Q: The target is barstar, the barnase inhibitor, from Candidatus Accumulibacter: MSHDGLLATLEDADAAGVFQLPAHCRGAVRRAAAEAGFACFEVSLADCSRLDQALARLGNGLDFPGWYGHNLDALKDCLTDLSWVEAAGYVLFIDHAGPFLVREPESFAVLEEVLAVAVAEWRALGYPMWIFFDAQATGLAAFAATG

The starting design is a 94-residue minibinder: MSDEEYVEELIRRIVELARRRGFEVVEPSSREEYRRRRRELVEGGERNVHRPLFELARDPEVRELFREVYRVRRRISPPFGFLRRPTDLILRPR

Backbone model:
Amino acid sequence: MSHDGLLATLEDADAAGVFQLPAHCRGAVRRAAAEAGFACFEVSLADCSRLDQALARLGNGLDFPGWYGHNLDALKDCLTDLSWVEAAGYVLFIDHAGPFLVREPESFAVLEEVLAVAVAEWRALGYPMWIFFDAQATGLAAFAATG
Amino acid sequence: MSDEEYVEELIRRIVELARRRGFEVVEPSSREEYRRRRRELVEGGERNVHRPLFELARDPEVRELFREVYRVRRRISPPFGFLRRPTDLILRPR
């Protein structure tokens, strides 16, 4: 996909969602997001065995405020705030999610649901929020830039 | 009219629609004031501080205003977002 096609896709809030992203596409997405004025965040779930560990990783990676209580409601509140970030949109890369998914599939499912809700809320306001997993997660669509 | 003035006009229309729908609209004077007010609400037990704003945005007329604000802000030279955003508004039930 061309850089301009990728940029146009990323800027389309109606296309935004939670996807799997092939590893070789990550650099191109990061570059297009930067050009669009989007904030990019990278979070690793390596060695996470519990949901609270994953929530802590997310809070640290997105610079959540000190009142963040490390629970799913707090995650949703912070993801739909982001007032400490000046950006035209948001890209979150979540790496090494595969082992967490295998070990804690129910926890992964509720996490993914909260992420999808946050994306939908930003979409209603016209702001693109893109969340990309590096691991093949059951039920997640692969990102396909049709540009 | 400049793009900056147009953004403010569009946000004022969102505020008017919110008030017509029965919301109290708090308009913080700065992003710092917005963060302070949001923190106070959350520490006081409020959940889903932006739920009323997201509910309002489901109205097609309001959704189009949000989208137009976004498009106009994108035309203003970087750094993007020095103008206030619709999410700098806090809507409260009356």

Where do they meet?

A: On a surface with acidic target residues, including E11, D14, D81, E86 and E121, and a hydrophobic patch formed by W122, A124, L125 and Y127. The binder approaches mainly with helices 2, 3 and 4. Every binding effect and structure discussed here is computed, not measured.

Q: For the first round, say whether the binder mutation Y70→Q raises predicted binding.

A: It does, and the variant becomes the parent sequence. On helix 4, tyrosine hydrogen-bonds to the backbone of target A88 and lies against A88, G126, Y127 and P128. Glutamine keeps only the G126 and Y127 contacts. A slimmer polar side chain may fit better here, though the contacts alone don't explain the gain.

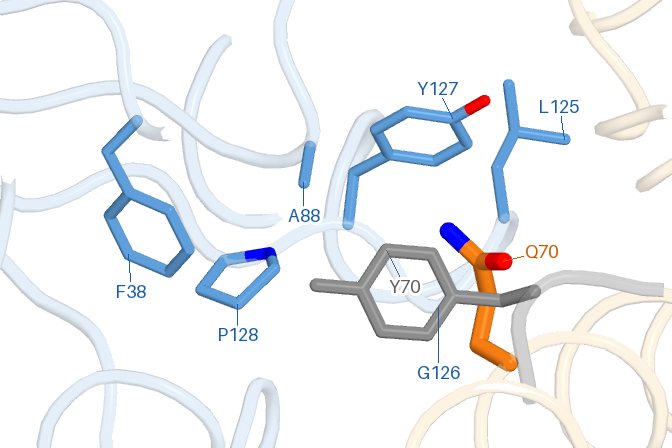
Y70→Q, with the old side chain in gray, the new in orange, and target residues including A88, G126 and Y127 in blue. Here and below, any dashes link polar atoms that lie close in one sampled model; the text counts only contacts that most of the models share.

Q: Tell me whether Y34→M gains or loses affinity.

A: Neither; predicted affinity is about the same, so the parent sequence stays. This helix 2 position trades a glancing contact with target S83 for packing against E86, while binder R38 loses its hold on target S83 and W84.

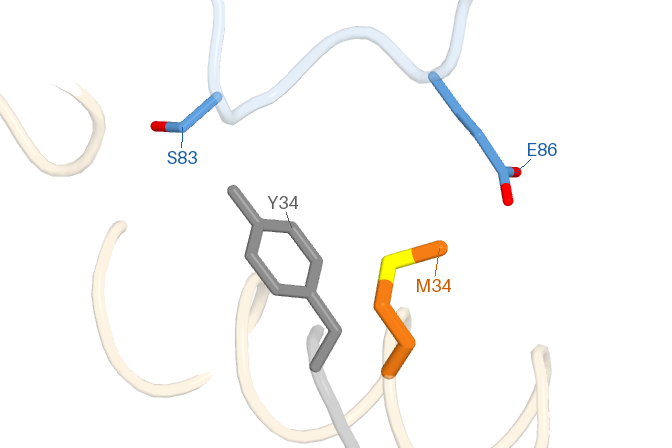
Y34→M beside target S83 and E86.

Q: Verdict on F54→Y?

A: Strongly beneficial in the prediction, and carried forward. On helix 3, phenylalanine rests against target T80, E121, W122 and L125. Tyrosine keeps all but W122 and adds a hydrogen bond to the T80 backbone. Its hydroxyl probably anchors a ring that already suits this surface.

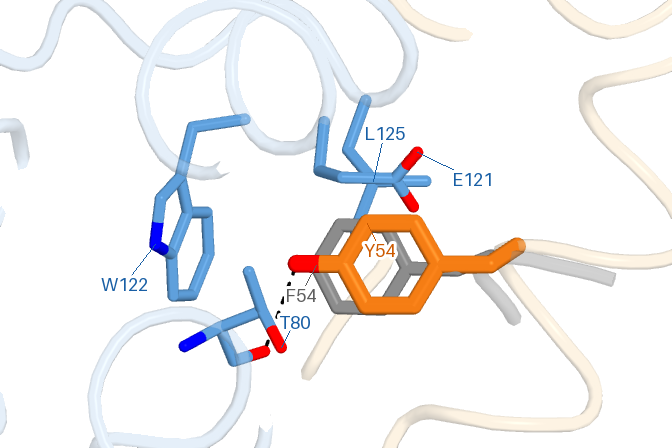
F54→Y among target T80, E121, W122 and L125.

Q: Does F66→A/R67→L improve binding, or is it a liability?

A: It's a serious predicted liability and is dropped. On helix 4, alanine still touches target L125, but offers much less surface than phenylalanine. Leucine gives up arginine's salt bridge to target D14 and only grazes R123 through G126. Either mutation, or both, could be responsible.

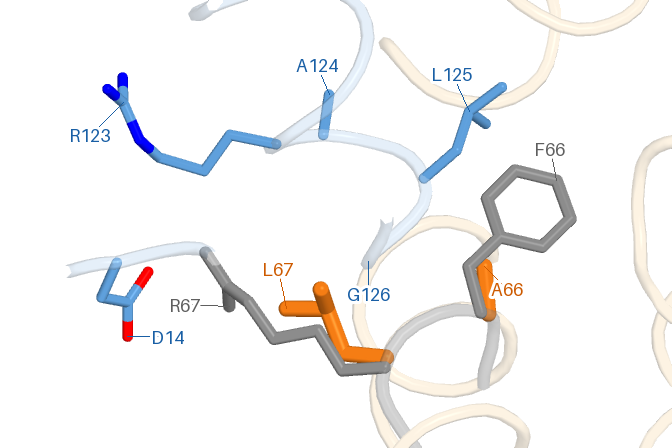
F66→A/R67→L with target D14 and R123 through G126.

Q: I need a binder at least as good as the parent sequence. Does R35→E/R74→A clear that bar?

A: Yes, it roughly matches it in predicted binding, without replacing it. Position 35, on helix 2, loses its salt bridge to target E86. Position 74, on helix 4, loses a hydrogen bond to the backbone of target E11 but still touches that residue. Both bonds appear dispensable.

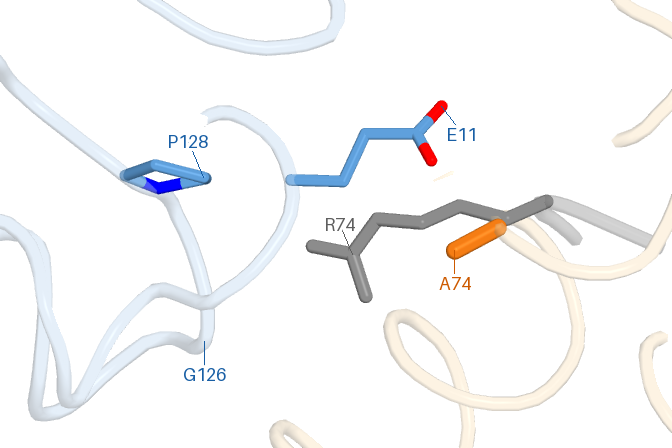
R74→A near target E11, G126 and P128.

Q: Say whether P52→H/F80→Q raises binding.

A: It does in the prediction, and both mutations join the parent sequence. Neither position 52 in helix 3 nor position 80 in a loop touches the target consistently, before or after. Elsewhere, binder R85 gains contact with target Y127, and binder T87 with target W122 and Y127. The benefit may be indirect, and can't be assigned to either mutation alone.

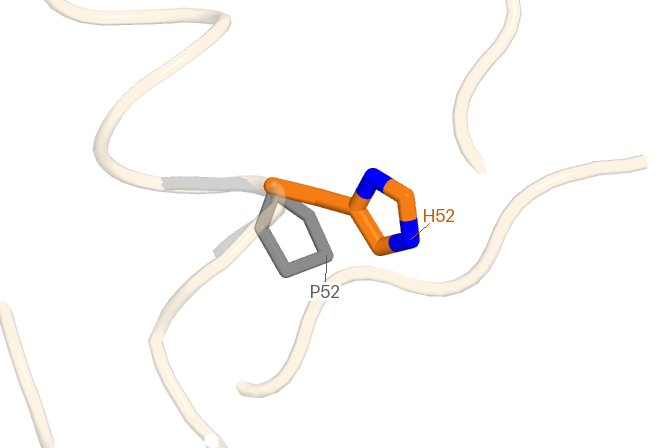
P52→H, with no target residue near enough to be drawn.

Q: Does the Y54→V variant gain or lose affinity?

A: It loses a great deal of predicted affinity, so tyrosine stays. Valine still meets target E121 and L125, but both the packing and the hydrogen bond at T80 disappear. It is probably too short to span the site.

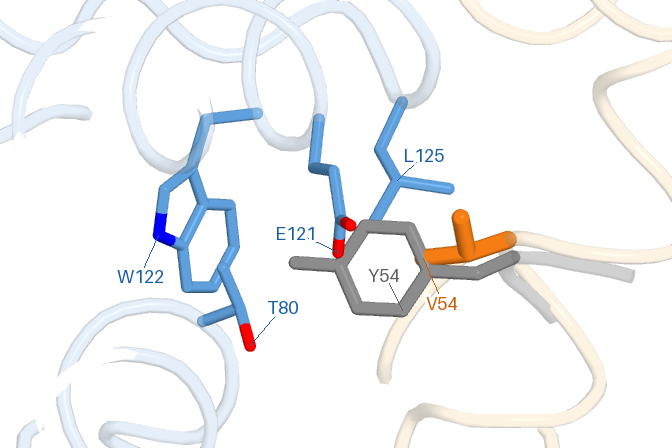
Y54→V facing target T80, E121, W122 and L125.

Q: What's the verdict on V49→P/L53→I?

A: Highly detrimental to predicted binding, and discarded. In the parent sequence, loop residue V49 sits against target D81 and S83, while L53 on helix 3 just brushes target L125. The variant can't be placed reliably on the target, so its contacts are unknown. Proline might distort the loop, but this round doesn't separate the mutations.

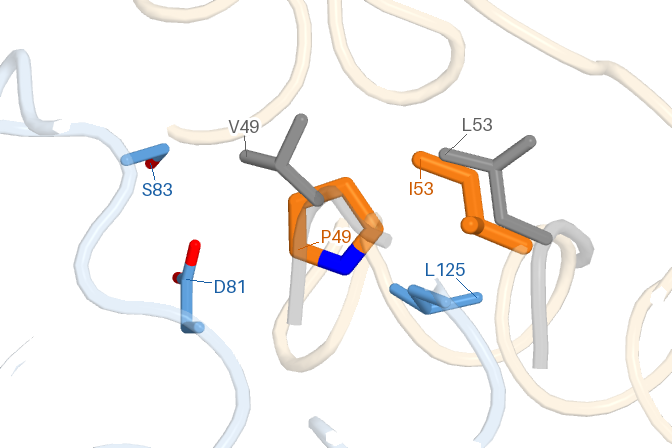
V49→P/L53→I laid onto the parent's pose, near target D81, S83 and L125.

Q: Is F66→M an improvement or a liability?

A: Neither; it's predicted to be neutral and isn't adopted. Methionine leans on target L125 as phenylalanine does, suggesting that this hydrophobic contact doesn't require a ring.

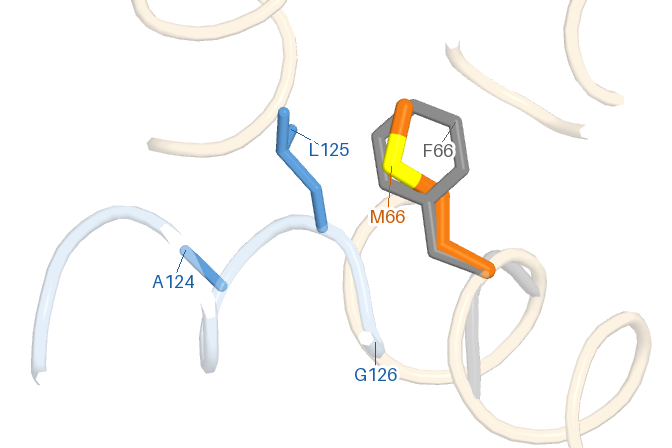
F66→M beside target A124, L125 and G126.

Q: Is F66→Y at least as good as the parent sequence?

A: Yes, it's about level in computed binding, though phenylalanine stays. Tyrosine preserves the contact with target L125. Unlike at binder position 54, the added hydroxyl finds no hydrogen bond to the target, which may be why it brings no gain.

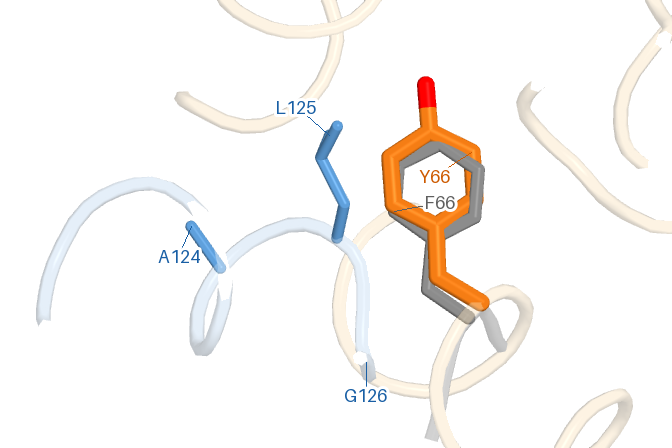
F66→Y beside target A124, L125 and G126.

Q: Say whether Q70→E raises binding.

A: It doesn't; it sharply lowers predicted binding and is rejected. In the current parent sequence, glutamine lies against target G126 and Y127 and hydrogen-bonds to the G126 backbone. With glutamate, no dependable bound arrangement emerges. Glutamate has a similar shape, but it can't donate a hydrogen bond and brings negative charge to an acidic site; either could explain the loss.

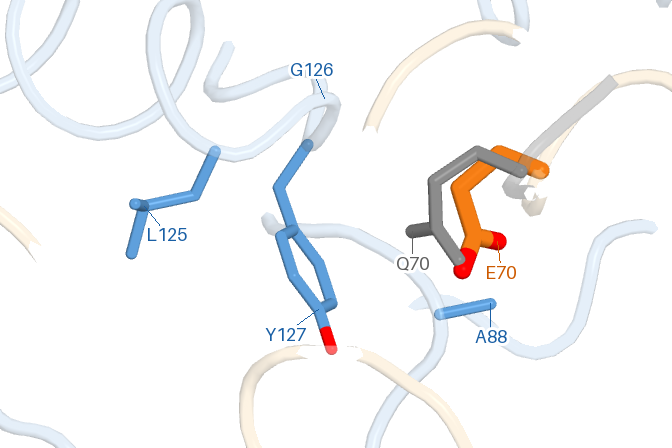
Q70→E laid onto the parent's pose, near target A88, G126 and Y127.

Q: Tell me whether Y54→W/Q70→L gains or loses affinity.

A: It loses predicted affinity heavily, and neither mutation is kept. Tryptophan retains the hydrogen bond to target T80 and the surrounding packing, and also reaches W122. Leucine still touches target G126 and Y127 but lacks glutamine's hydrogen bond. The cost could come from that missing bond, from tryptophan's bulk, or from both.

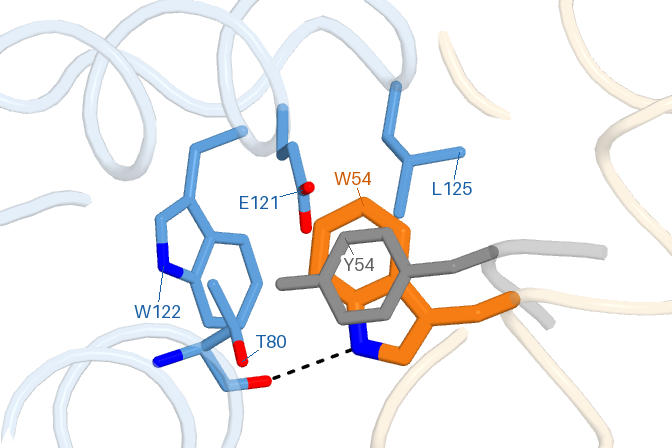
Y54→W among target T80, E121, W122 and L125.

Q: Verdict on Y54→R?

A: Detrimental in the prediction, so tyrosine remains. Arginine keeps the hydrogen bond to target T80, packs against the same residues and even adds a salt bridge to E121. Meanwhile, binder A57 and T87 lose contacts on the hydrophobic patch. A flexible, charged chain seems a poorer fit here than a flat ring.

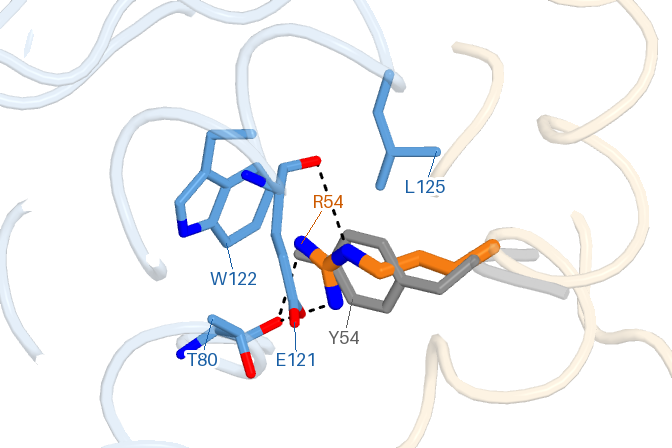
Y54→R facing target T80, E121, W122 and L125.

Q: Does R35→E alone improve binding, or is it a liability?

A: Neither; modelled binding is flat, and the parent sequence stands. The salt bridge from this position to target E86 vanishes, but binder R31 and R85 form their own with that glutamate, plausibly compensating.

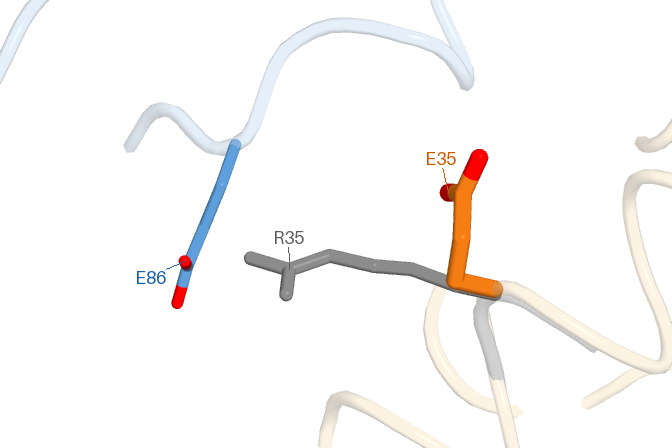
R35→E near target E86.

Q: I need to at least match the parent sequence. Does R38→H/N48→Q clear that bar?

A: No, its predicted binding falls far short, and it's set aside. On helix 2, histidine gives up arginine's contact with target W84 and hydrogen-bonds to D81 and S83. In the loop, glutamine keeps asparagine's hydrogen bond to target T80, but loses the one to the D77 backbone and the packing against D81. Neighboring binder V49 also loses its packing. A disturbed loop is a plausible cause, though neither mutation is isolated.

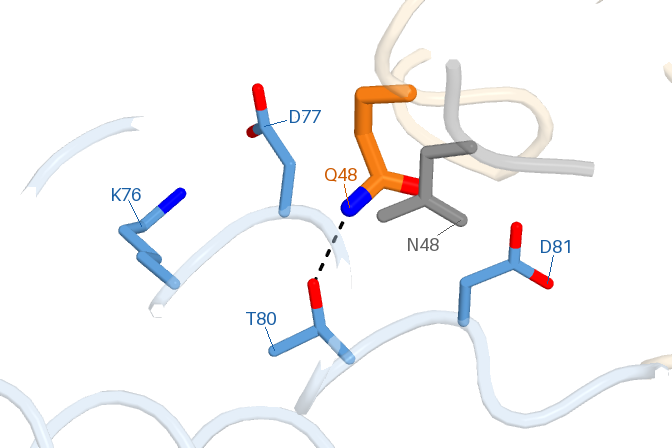
N48→Q with target K76, D77, T80 and D81.

Q: Does V49→Y raise binding?

A: It doesn't; predicted binding drops steeply, and valine stays. Valine nestles against target D81 and S83, whereas the tyrosine variant yields no trustworthy complex. The loop may have too little room for a large ring.

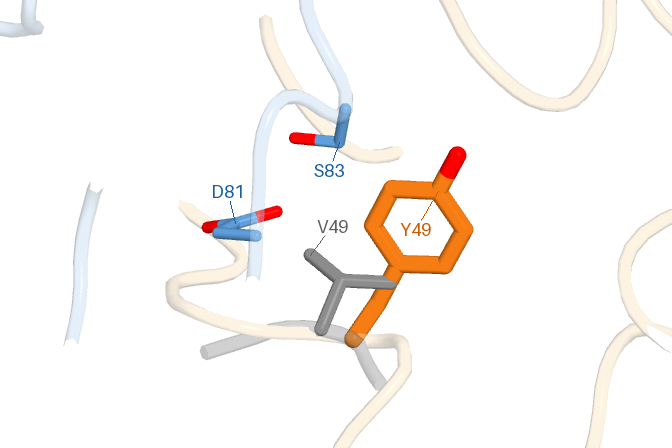
V49→Y laid onto the parent's pose, beside target D81 and S83.

Q: Tell me whether R31→Y/R38→Y gains or loses affinity.

A: Neither; expected affinity is essentially unchanged, and the pair isn't adopted. On helix 2, the tyrosines take over the arginines' packing, position 31 against target E86 and position 38 against target S83 and W84. Positive charge seems unnecessary for these contacts. Binder V49 loses its packing here too, but gains a backbone hydrogen bond to target D81, so that loss need not be costly in itself.

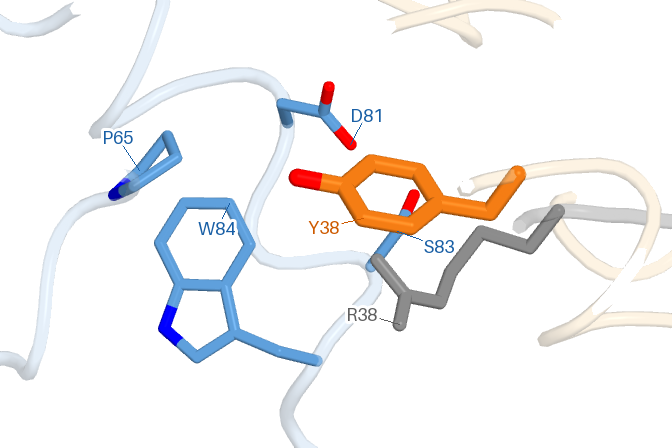
R38→Y near target P65, D81, S83 and W84.

Q: Which design comes out best overall?

A: The one carrying P52→H/F54→Y/Y70→Q/F80→Q. It has a confidently modelled interface and is predicted to bind far better than the start. Its sequence is: MSDEEYVEELIRRIVELARRRGFEVVEPSSREEYRRRRRELVEGGERNVHRHLYELARDPEVRELFREVQRVRRRISPPQGFLRRPTDLILRPR

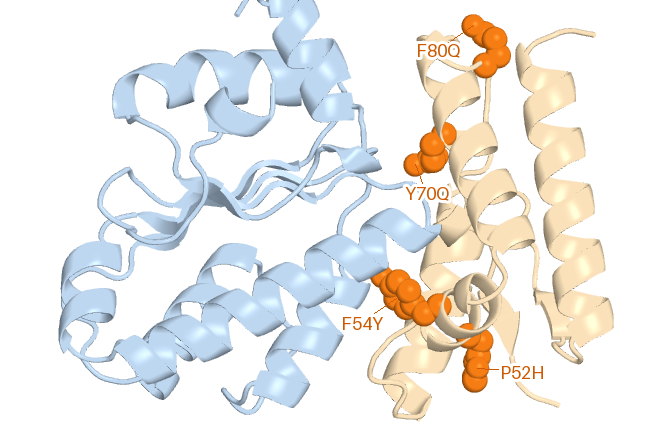
The final complex, with the target in pale blue, the binder in pale orange and the side chains that differ from the start as orange spheres.

Q: What does this target want from a binder?

A: The predictions favor packing around target L125 and Y127, combined with hydrogen bonds to the target's backbone. At binder position 54 they favor tyrosine, which supplies both a ring and a bond to target T80; phenylalanine, valine and arginine all do worse. At position 70 they favor neutral, polar glutamine beside target G126, over tyrosine and especially glutamate. Position 66 accepts phenylalanine, methionine or tyrosine against target L125. Keeping a sizable side chain there, along with binder R67 opposite target D14, is the safer choice, since removing both is costly.

The predictions also favor leaving binder N48 and V49 in place beside target D81, and in particular avoiding a bulky ring at 49. Binder H52 and Q80 help when introduced together, despite lacking stable target contacts, while positions 31, 34, 35 and 74 tolerate the substitutions tried. An extra salt bridge to this acidic surface is no guarantee of better predicted binding: shape and well-placed hydrogen bonds appear to matter more.